Biochemist: How does a small helical protein grip a surface that mixes greasy side chains, exposed backbone and charges of both signs? That is the problem at this site on bacterial 5-hydroxyisourate hydrolase.

The target sequence is: MTVLNRRGLLGAGSAMLAFAALGDKKALAAGSPGLTTHVLDTANGKPGEGIKIEFSVLEGDTYKLLATVTTNADGRNAQPLLTPENMKAGKYQLVFYIGEYFTKMGAQLPNPPFLEKAVIQFGMADATAHYHVPILATPWSYTTYRGS

The starting minibinder, of 80 residues, is: SYPRLLVLLTAYAAREGTPEDLRRIDEAWDKLADKGVSPEEKIRVVEELEERFKTHHREFFERNEAIFEKALRDLRREAQ

The predicted pose of the binder on its target:
Amino acid sequence: MTVLNRRGLLGAGSAMLAFAALGDKKALAAGSPGLTTHVLDTANGKPGEGIKIEFSVLEGDTYKLLATVTTNADGRNAQPLLTPENMKAGKYQLVFYIGEYFTKMGAQLPNPPFLEKAVIQFGMADATAHYHVPILATPWSYTTYRGS
Amino acid sequence: SYPRLLVLLTAYAAREGTPEDLRRIDEAWDKLADKGVSPEEKIRVVEELEERFKTHHREFFERNEAIFEKALRDLRREAQ
Repeated sequence: MTVLNRRGLLGAGSAMLAFAALGDKKALAAGSPGLTTHVLDTANGKPGEGIKIEFSVLEGDTYKLLATVTTNADGRNAQPLLTPENMKAGKYQLVFYIGEYFTKMGAQLPNPPFLEKAVIQFGMADATAHYHVPILATPWSYTTYRGS
Repeated sequence: SYPRLLVLLTAYAAREGTPEDLRRIDEAWDKLADKGVSPEEKIRVVEELEERFKTHHREFFERNEAIFEKALRDLRREAQ
């Protein structure tokens, strides 16, 4: 996987791919192309911290893993899942490991839990658009919507 | 205490709200989490959400007035 650096994007001029720098990065500029997510734990009324997310793109008939990330204290990925230079129209998938999260939070769940993973398959038809794909989750249900 | 408020608002707006409600809540998440945003601006953001919900979702607002008040009280205390 190619790592992209936001700083390299601004001044590069050569054909290079750069991810946003790691760490406490600023969010994408409002409305700029990119993909972000946000995990909200509606059972406990707080952001979902420490939730594993697998992010994949559909190639042919197979979803191919692009990244595995873990949410921070705000329930977010620390850096965008896609930055403007990586945006490509296509079909994508996010898998949120909510079962192990709620187990760690002390929920009294059956074994196996009703929901081990929350799966969101979505399309990005416009590579110049901003996509925010949050999830609201409990041990028994989850909801997504296209945010801002 | 703002995370509890914003989770409550998001859960409500995802079912009962409008795209504009969700946009404003998402903006609040960004600003309230940003340590570079002034305490005064954070207070203003929550006050604007309160006024919007009081105006457009009055019954919901009246049932949940206390969580708005607590979030504002905590933000104002942090601003001292």

Structural biologist: Every structure and outcome here is computed, and none is measured. In the starting model, the binder's first helix lies across target L40, T42, G45, K46, P47, L136 and Y145. Its second helix sets W29 against target H38, L40 and P47, and offers aspartates to target R76 and S148. Mutations always refer to the binder, and each candidate is made from the current lead and compared with it.

Biochemist: E59, in helix 4, has no lasting contact with the target. Is E59→A likely to strengthen binding?

Structural biologist: No, it is predicted to be neutral, so the lead stays. A59 also makes no steady contact. The pose shifts and binder R4 gains a hydrogen bond to the backbone of target N44, without evident benefit.

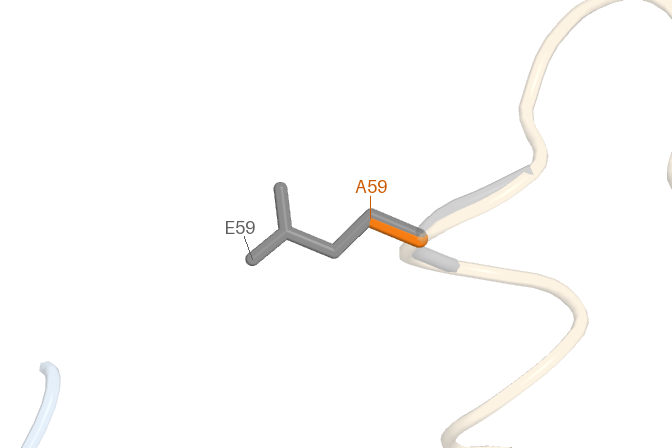
E59→A has no target residue near enough to draw; close-ups show old side chains in gray, new ones in orange and target residues in blue. The close-ups each come from a single predicted structure, whose polar contacts are dashed; only those that persist from model to model count as bonds in the text.

Biochemist: R23, in helix 2, just grazes target S148. What happens with R23→F?

Structural biologist: Predicted binding deteriorates, and no reliable pose emerges. An aromatic ring may be a poor partner for the target's polar chain end, though so faint an original contact explains little.

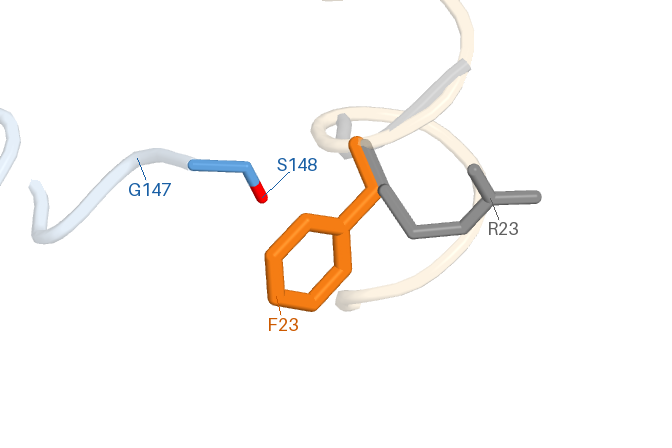
R23→F beside target G147 and S148.

Biochemist: R4, in helix 1, brushes target N44 and G45, while D30, in helix 2, forms a salt bridge with target R76. Does R4→M + D30→N weaken or strengthen the grip?

Structural biologist: Neither, the modelled grip is essentially unchanged. M4 rests on target G45 with a hydrogen bond between their backbones, and N30 hydrogen-bonds to target R76. Binder D26 takes over the salt bridge, which may offset the lost charge.

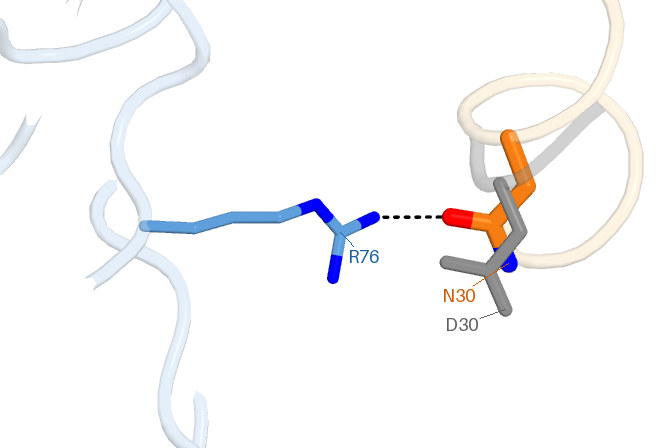
D30→N with target R76.

Biochemist: In helix 2, L22 lies against target Y145 and D26 hydrogen-bonds to the backbone of target S148. Is L22→I + D26→S a stronger binder than the current lead, or a weaker one?

Structural biologist: A far weaker one in the prediction, with no dependable pose. Serine may be too short for aspartate's hydrogen bond, and isoleucine may fit the tyrosine badly, but their effects cannot be separated.

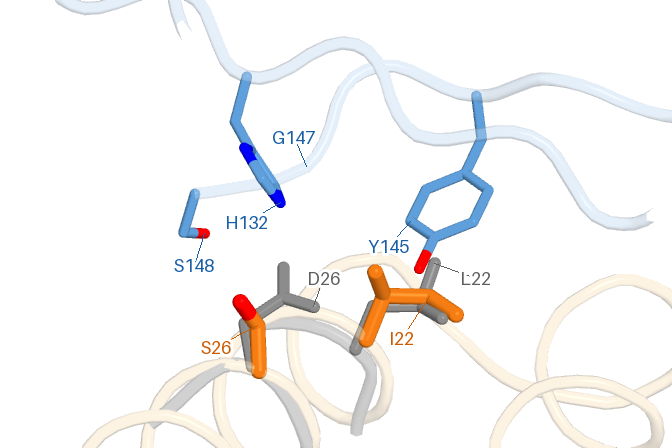
L22→I + D26→S with target H132, Y145, G147 and S148.

Biochemist: In helix 1, P3 sits on target P47 and A14 on target Y145. Imagine a version differing only by P3→I + A14→L. How would its affinity compare?

Structural biologist: Its expected affinity is lower, and its placement is uncertain. Losing proline might alter the start of the helix, or leucine might fit awkwardly against the tyrosine.

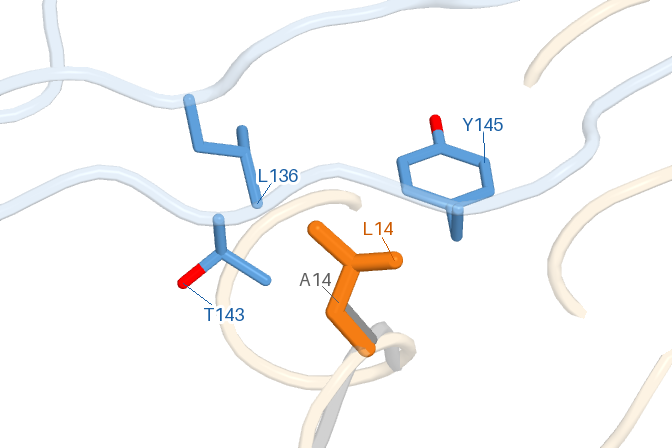
A14→L with target L136, T143 and Y145.

Biochemist: Neither K31 in helix 2 nor E48 in helix 3 touches the target consistently. How do you evaluate K31→L + E48→D?

Structural biologist: It is predicted to outperform the starting design and becomes the current lead. L31 still has no steady partner and D48 only skims target S14, so the contacts do not explain the gain.

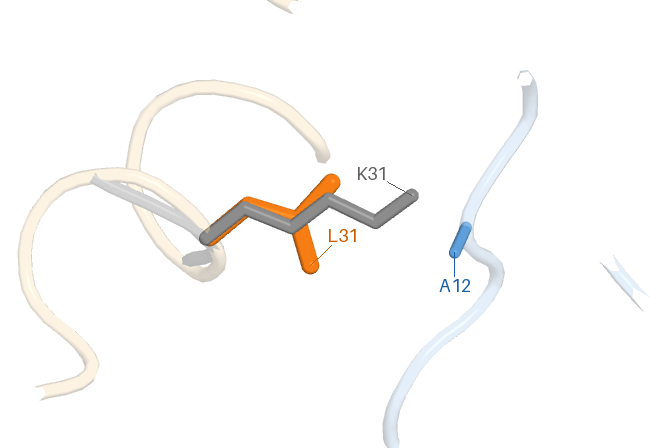
K31→L with target A12.

Biochemist: In this lead, V7 of helix 1 nestles among target L40, T42, G45 and K46. Binder D26 hydrogen-bonds to target Y145 and the S148 backbone. Is V7→D + D26→S likely to strengthen binding?

Structural biologist: No, predicted binding is much weaker, with no convincing pose. Burying a carboxylate in valine's place probably costs it favorable contact with water. However, D26→S has now appeared in both large losses and may share the blame.

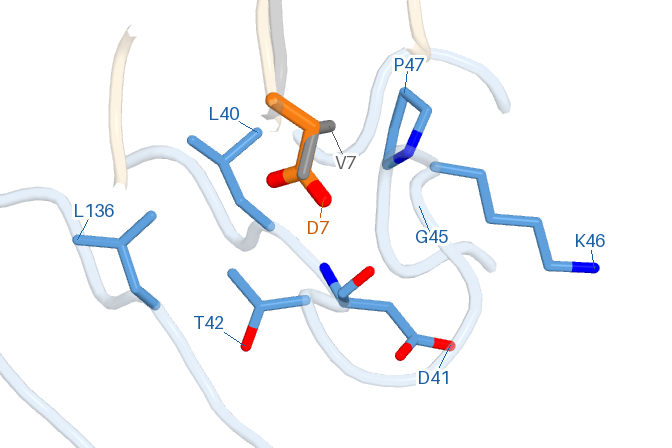
V7→D among target L40, T42, G45, K46 and their neighbors.

Biochemist: T10, in helix 1, contacts target L40, L136 and Y145. Binder L22 meets that same tyrosine, while E27 and L31 have no regular partners. What happens with T10→V + L22→F + E27→N + L31→Y?

Structural biologist: Computed binding deteriorates, and the binder sits differently. V10 and F22 both touch target Y145, but V10 lacks threonine's leucine contacts. N27 and Y31 reach target residues 22 to 25 and hydrogen-bond to their backbone. These additions apparently do not make up for disturbing the original fit.

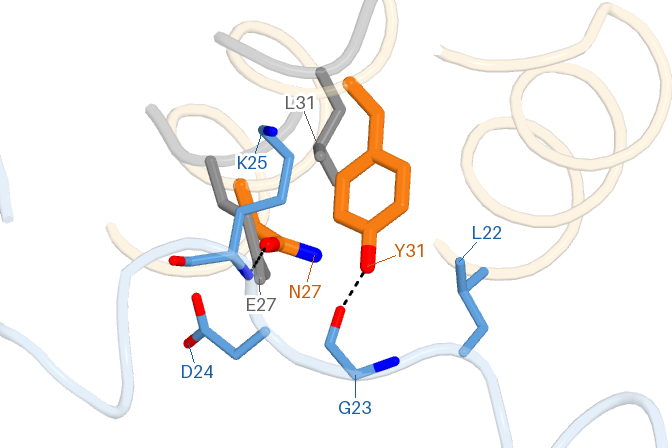
E27→N + L31→Y with target L22, G23, D24 and K25.

Biochemist: With binder L22 against target Y145 and binder R23 just reaching target S148, does L22→H + R23→Q loosen or tighten the grip?

Structural biologist: It loosens the predicted grip. Both new residues keep those contacts, but the pose shifts and binder T10 loses target Y145. Perhaps the more polar histidine supports packing around that ring less well, though it is not changed alone.

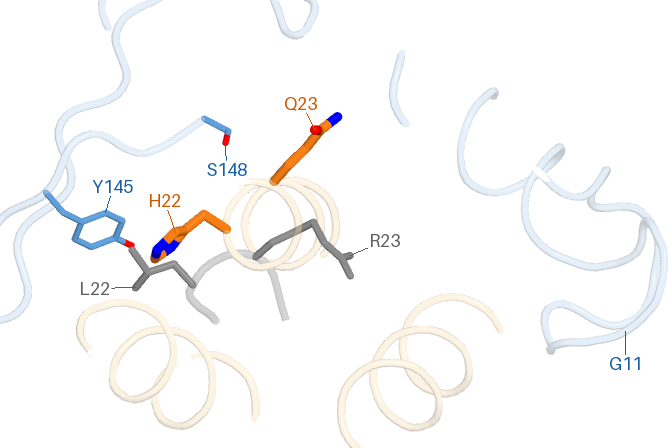
L22→H + R23→Q with target G11, Y145 and S148.

Biochemist: Binder W29 covers target H38, L40 and P47, and binder D30 pairs with target R76. The binder's R4 skims target N44 and G45, and its L31 has no steady contact. Is R4→E + W29→L + D30→A + L31→K stronger or weaker?

Structural biologist: Much weaker by prediction, without a trustworthy pose. Leucine cannot cover as much surface as tryptophan, and alanine cannot form a salt bridge. Both are plausible causes, but no single mutation can be blamed.

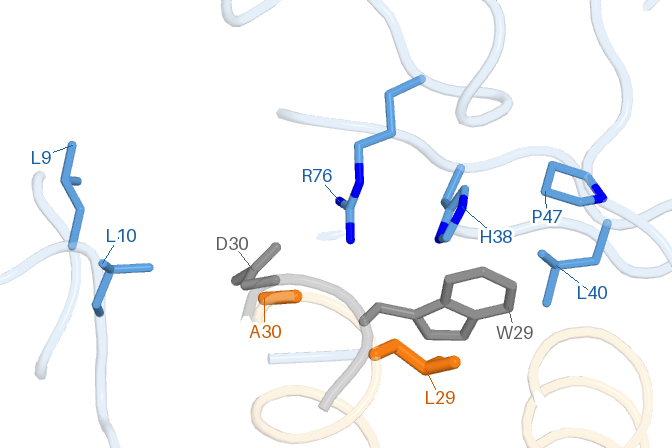
W29→L + D30→A with target residues including H38, L40, P47 and R76.

Biochemist: Suppose the only difference is T10→I, where threonine meets target L40, L136 and Y145. How would affinity compare?

Structural biologist: Modelled affinity is lower. The binder adopts a different pose, in which I10 retains only target Y145. Isoleucine keeps threonine's branch beside the backbone while adding bulk, which may be hard to accommodate here.

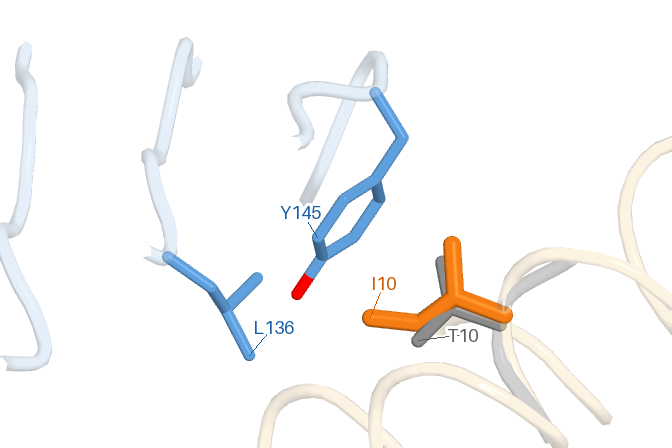
T10→I with target L136 and Y145.

Biochemist: And how does T10→L, replacing the same threonine contacts, measure up?

Structural biologist: It is expected to match the current lead, which keeps T10. In a shifted pose, L10 lies against target L40, and binder W29 gains a hydrogen bond to target D74. The hydroxyl thus seems dispensable, and the contrast with isoleucine suggests that shape matters more than greasiness.

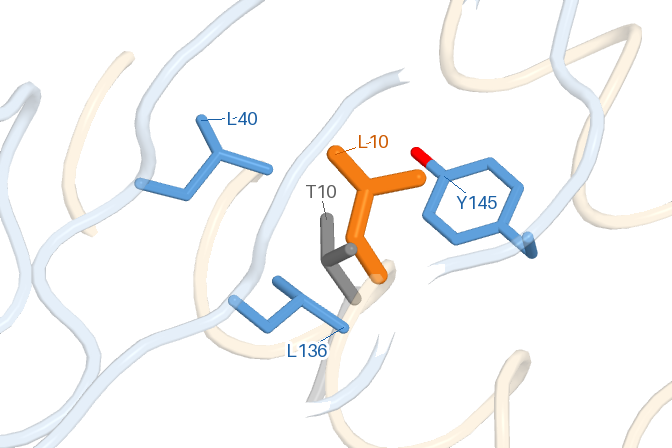
T10→L with target L40, L136 and Y145.

Biochemist: A33, in helix 2, hardly reaches target D74. Is A33→D likely to strengthen binding?

Structural biologist: Yes, the predicted gain is large, and this becomes the current lead. D33 forms a salt bridge with target R76, and the pose shifts so that binder D26 packs against target Y145. D33 also presses close to the like-charged target D74, but attraction to the arginine presumably outweighs that repulsion.

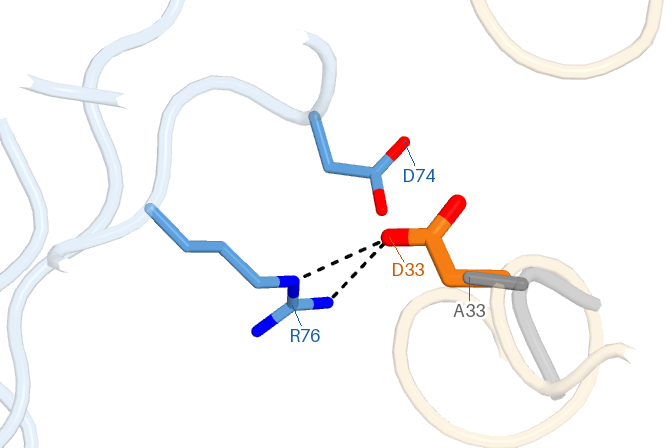
A33→D with target D74 and R76.

Biochemist: Binder D26 now holds target Y145 and S148, and binder D30 pairs with target R76. The binder's R4 brushes target N44 and G45, and its R23 brushes target S148. What happens with R4→Q + R23→F + D26→N + D30→N?

Structural biologist: Predicted binding deteriorates sharply, leaving no credible pose. R23→F is already unfavorable alone. Also, D30→N is tolerated in the earlier candidate where D26 takes over its salt bridge, and neutralizing both aspartates may remove that fallback.

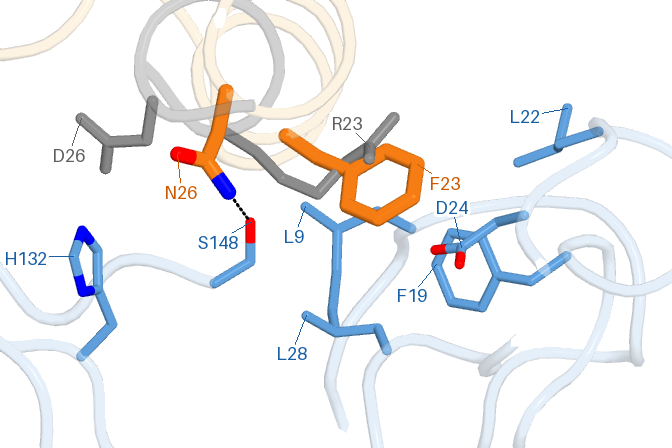
R23→F + D26→N with target residues including H132 and S148.

Biochemist: Binder A14 now only grazes target L136 and Y145, as binder R23 does target S148. L6 in helix 1 and K54 in helix 3 lack steady contacts. Does L6→M + A14→V + R23→H + K54→R weaken or strengthen the grip?

Structural biologist: It strengthens the computed grip, and all four mutations enter the current lead. V14 fits against target L136, T143 and Y145. H23 hydrogen-bonds to target S148, and both H23 and binder D26 pack against that serine. M6 and R54 remain without partners, so V14 and H23 are the likelier contributors, though neither is isolated.

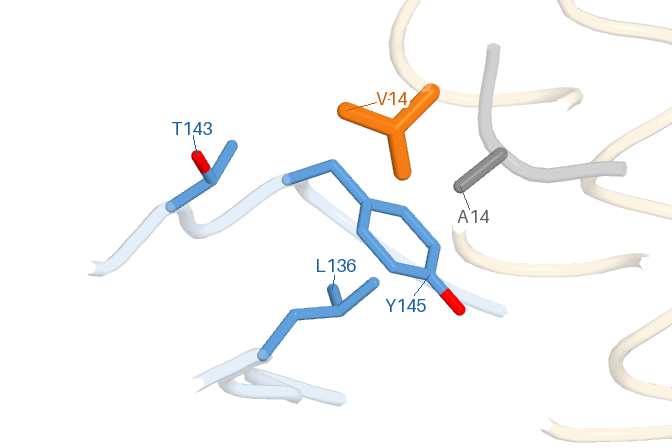
A14→V with target L136, T143 and Y145.

Biochemist: E16 in helix 1 and P39 in helix 3 make no persistent target contact. Is E16→A + P39→A a stronger binder or a weaker one?

Structural biologist: Neither; it is predicted to bind equivalently and is not kept. The alanines stay off the interface. As the pose shifts, binder R4 hydrogen-bonds to the backbone of target N44, while binder V7 and W29 lose target L40 and P47 respectively, perhaps an even trade.

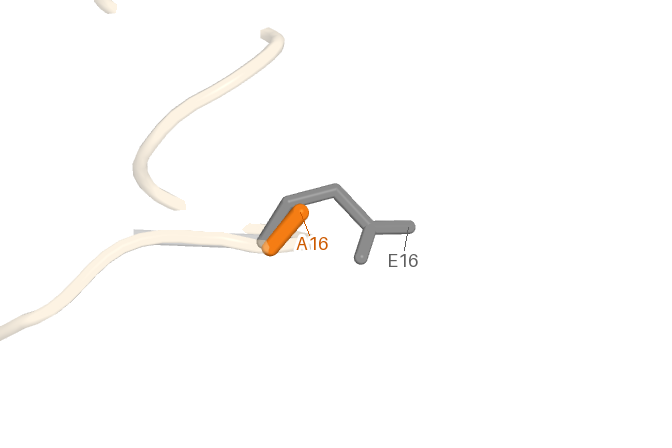
E16→A, with no target residue close enough to show.

Biochemist: Binder D30 now forms salt bridges with target R7 and R76, and binder D33 pairs with target R76 beside target D74. How would affinity compare with D30→Q + D33→R?

Structural biologist: Predicted affinity is far lower. The pose shifts, Q30 has no steady contact, and binder W29 loses target P47, although binder V7 picks it up. R33 pairs with target D74 but brings positive charge against target R76. This patch seems to want acid for its arginines more than a base for its aspartate.

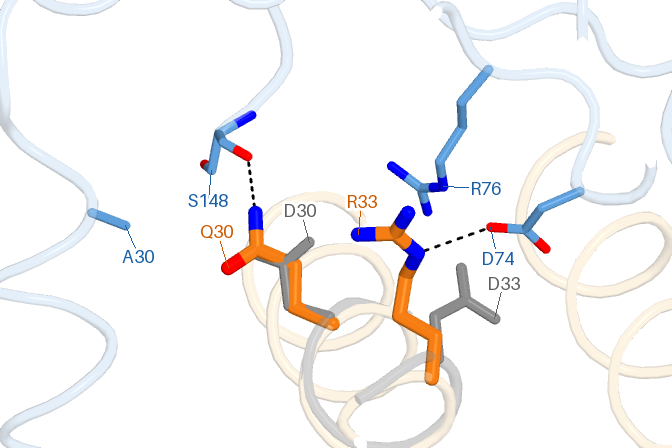
D30→Q + D33→R with target A30, D74, R76 and S148.

Biochemist: How do you evaluate D30→E alone, given that aspartate's bridges to target R7 and R76?

Structural biologist: It matches the current lead in the prediction, so D30 stays. E30 keeps the salt bridge to target R76 but not to target R7, suggesting that the latter pairing is dispensable.

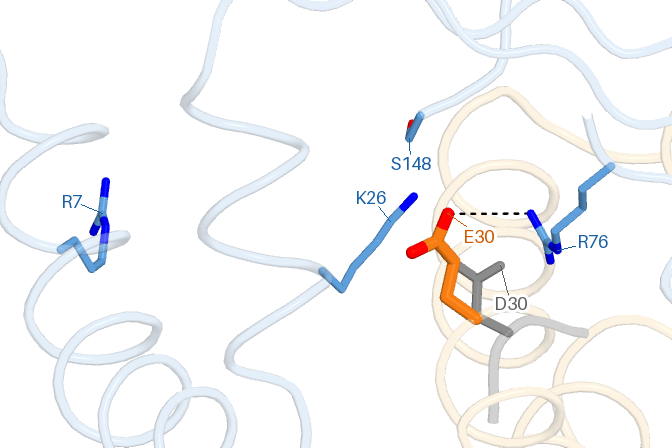
D30→E with target R7, K26, R76 and S148.

Biochemist: Binder V14 sits against target L136, T143 and Y145. In the same helix, R4 skims target G45, and A11 skims target T42 and L136. V37, in a binder loop, has no steady partner. Is R4→Q + A11→T + V14→R + V37→M likely to strengthen binding?

Structural biologist: No, it is predicted to be neutral, and the lead stands. Q4, T11 and M37 behave like their predecessors. R14 still lies along target L136 and Y145, and hydrogen-bonds to target T143 and the T144 backbone, so a long side chain can fit here. In the shifted pose, binder V7 and W29 lose target L40 and P47 respectively, which may cancel any gain.

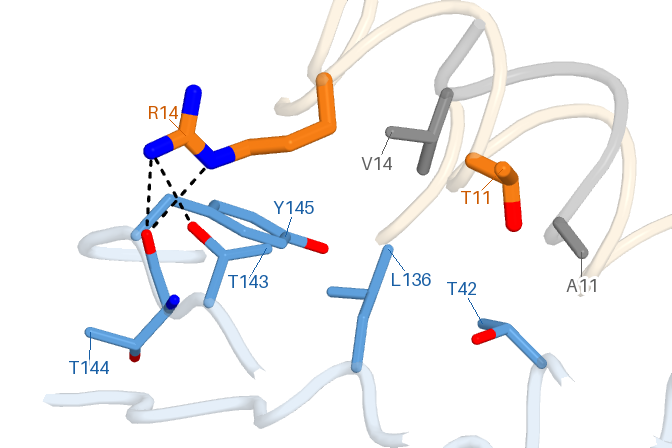
A11→T + V14→R with target T42, L136, T143, T144 and Y145.

Biochemist: Which design comes out best overall?

Structural biologist: The one carrying L6→M + A14→V + R23→H + K31→L + A33→D + E48→D + K54→R. It is predicted to bind far better than the start, with a confidently modelled interface.

Its sequence is: SYPRLMVLLTAYAVREGTPEDLHRIDEAWDLLDDKGVSPEEKIRVVEDLEERFRTHHREFFERNEAIFEKALRDLRREAQ

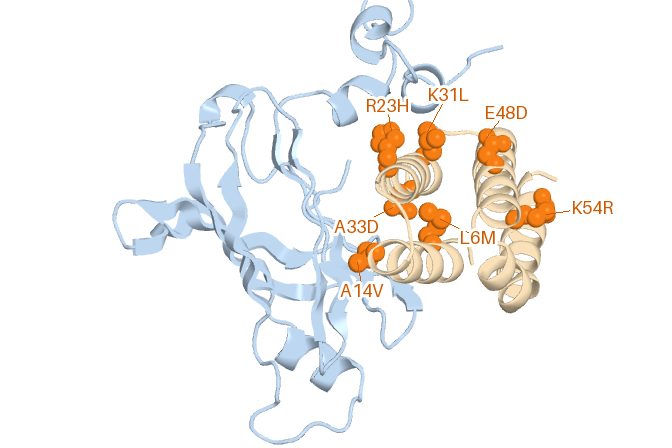
The whole final complex, with the target in pale blue, the binder in pale orange and side chains that differ from the start as orange spheres.

Biochemist: So what does this target want from a binder?

Structural biologist: The predictions favor snug, largely nonpolar packing beside an acidic stretch of helix 2. On helix 1, P3 meets target P47, and binder V7 sits among target L40, T42, G45 and K46. Binder T10 and V14 cover target L136 and Y145, with leucine tolerated at 10 and, in one combination, arginine at 14. On helix 2, L22 supports that tyrosine, and the broad ring of W29 spans target H38, L40 and P47.

For the polar part, they favor hydrogen-bonding side chains at binder 23 and 26, facing target S148, and carboxylates at binder 30 and 33, facing target R76. Aspartate at 33 gives the clearest gain from a single mutation, while either acid serves at 30.

They disfavor isoleucine at binder 10 and phenylalanine at 23. With less certainty, because those mutations come in groups, they also argue against putting an acid at 7, replacing L22 or D26, shrinking W29, or pointing a positive charge at target R76.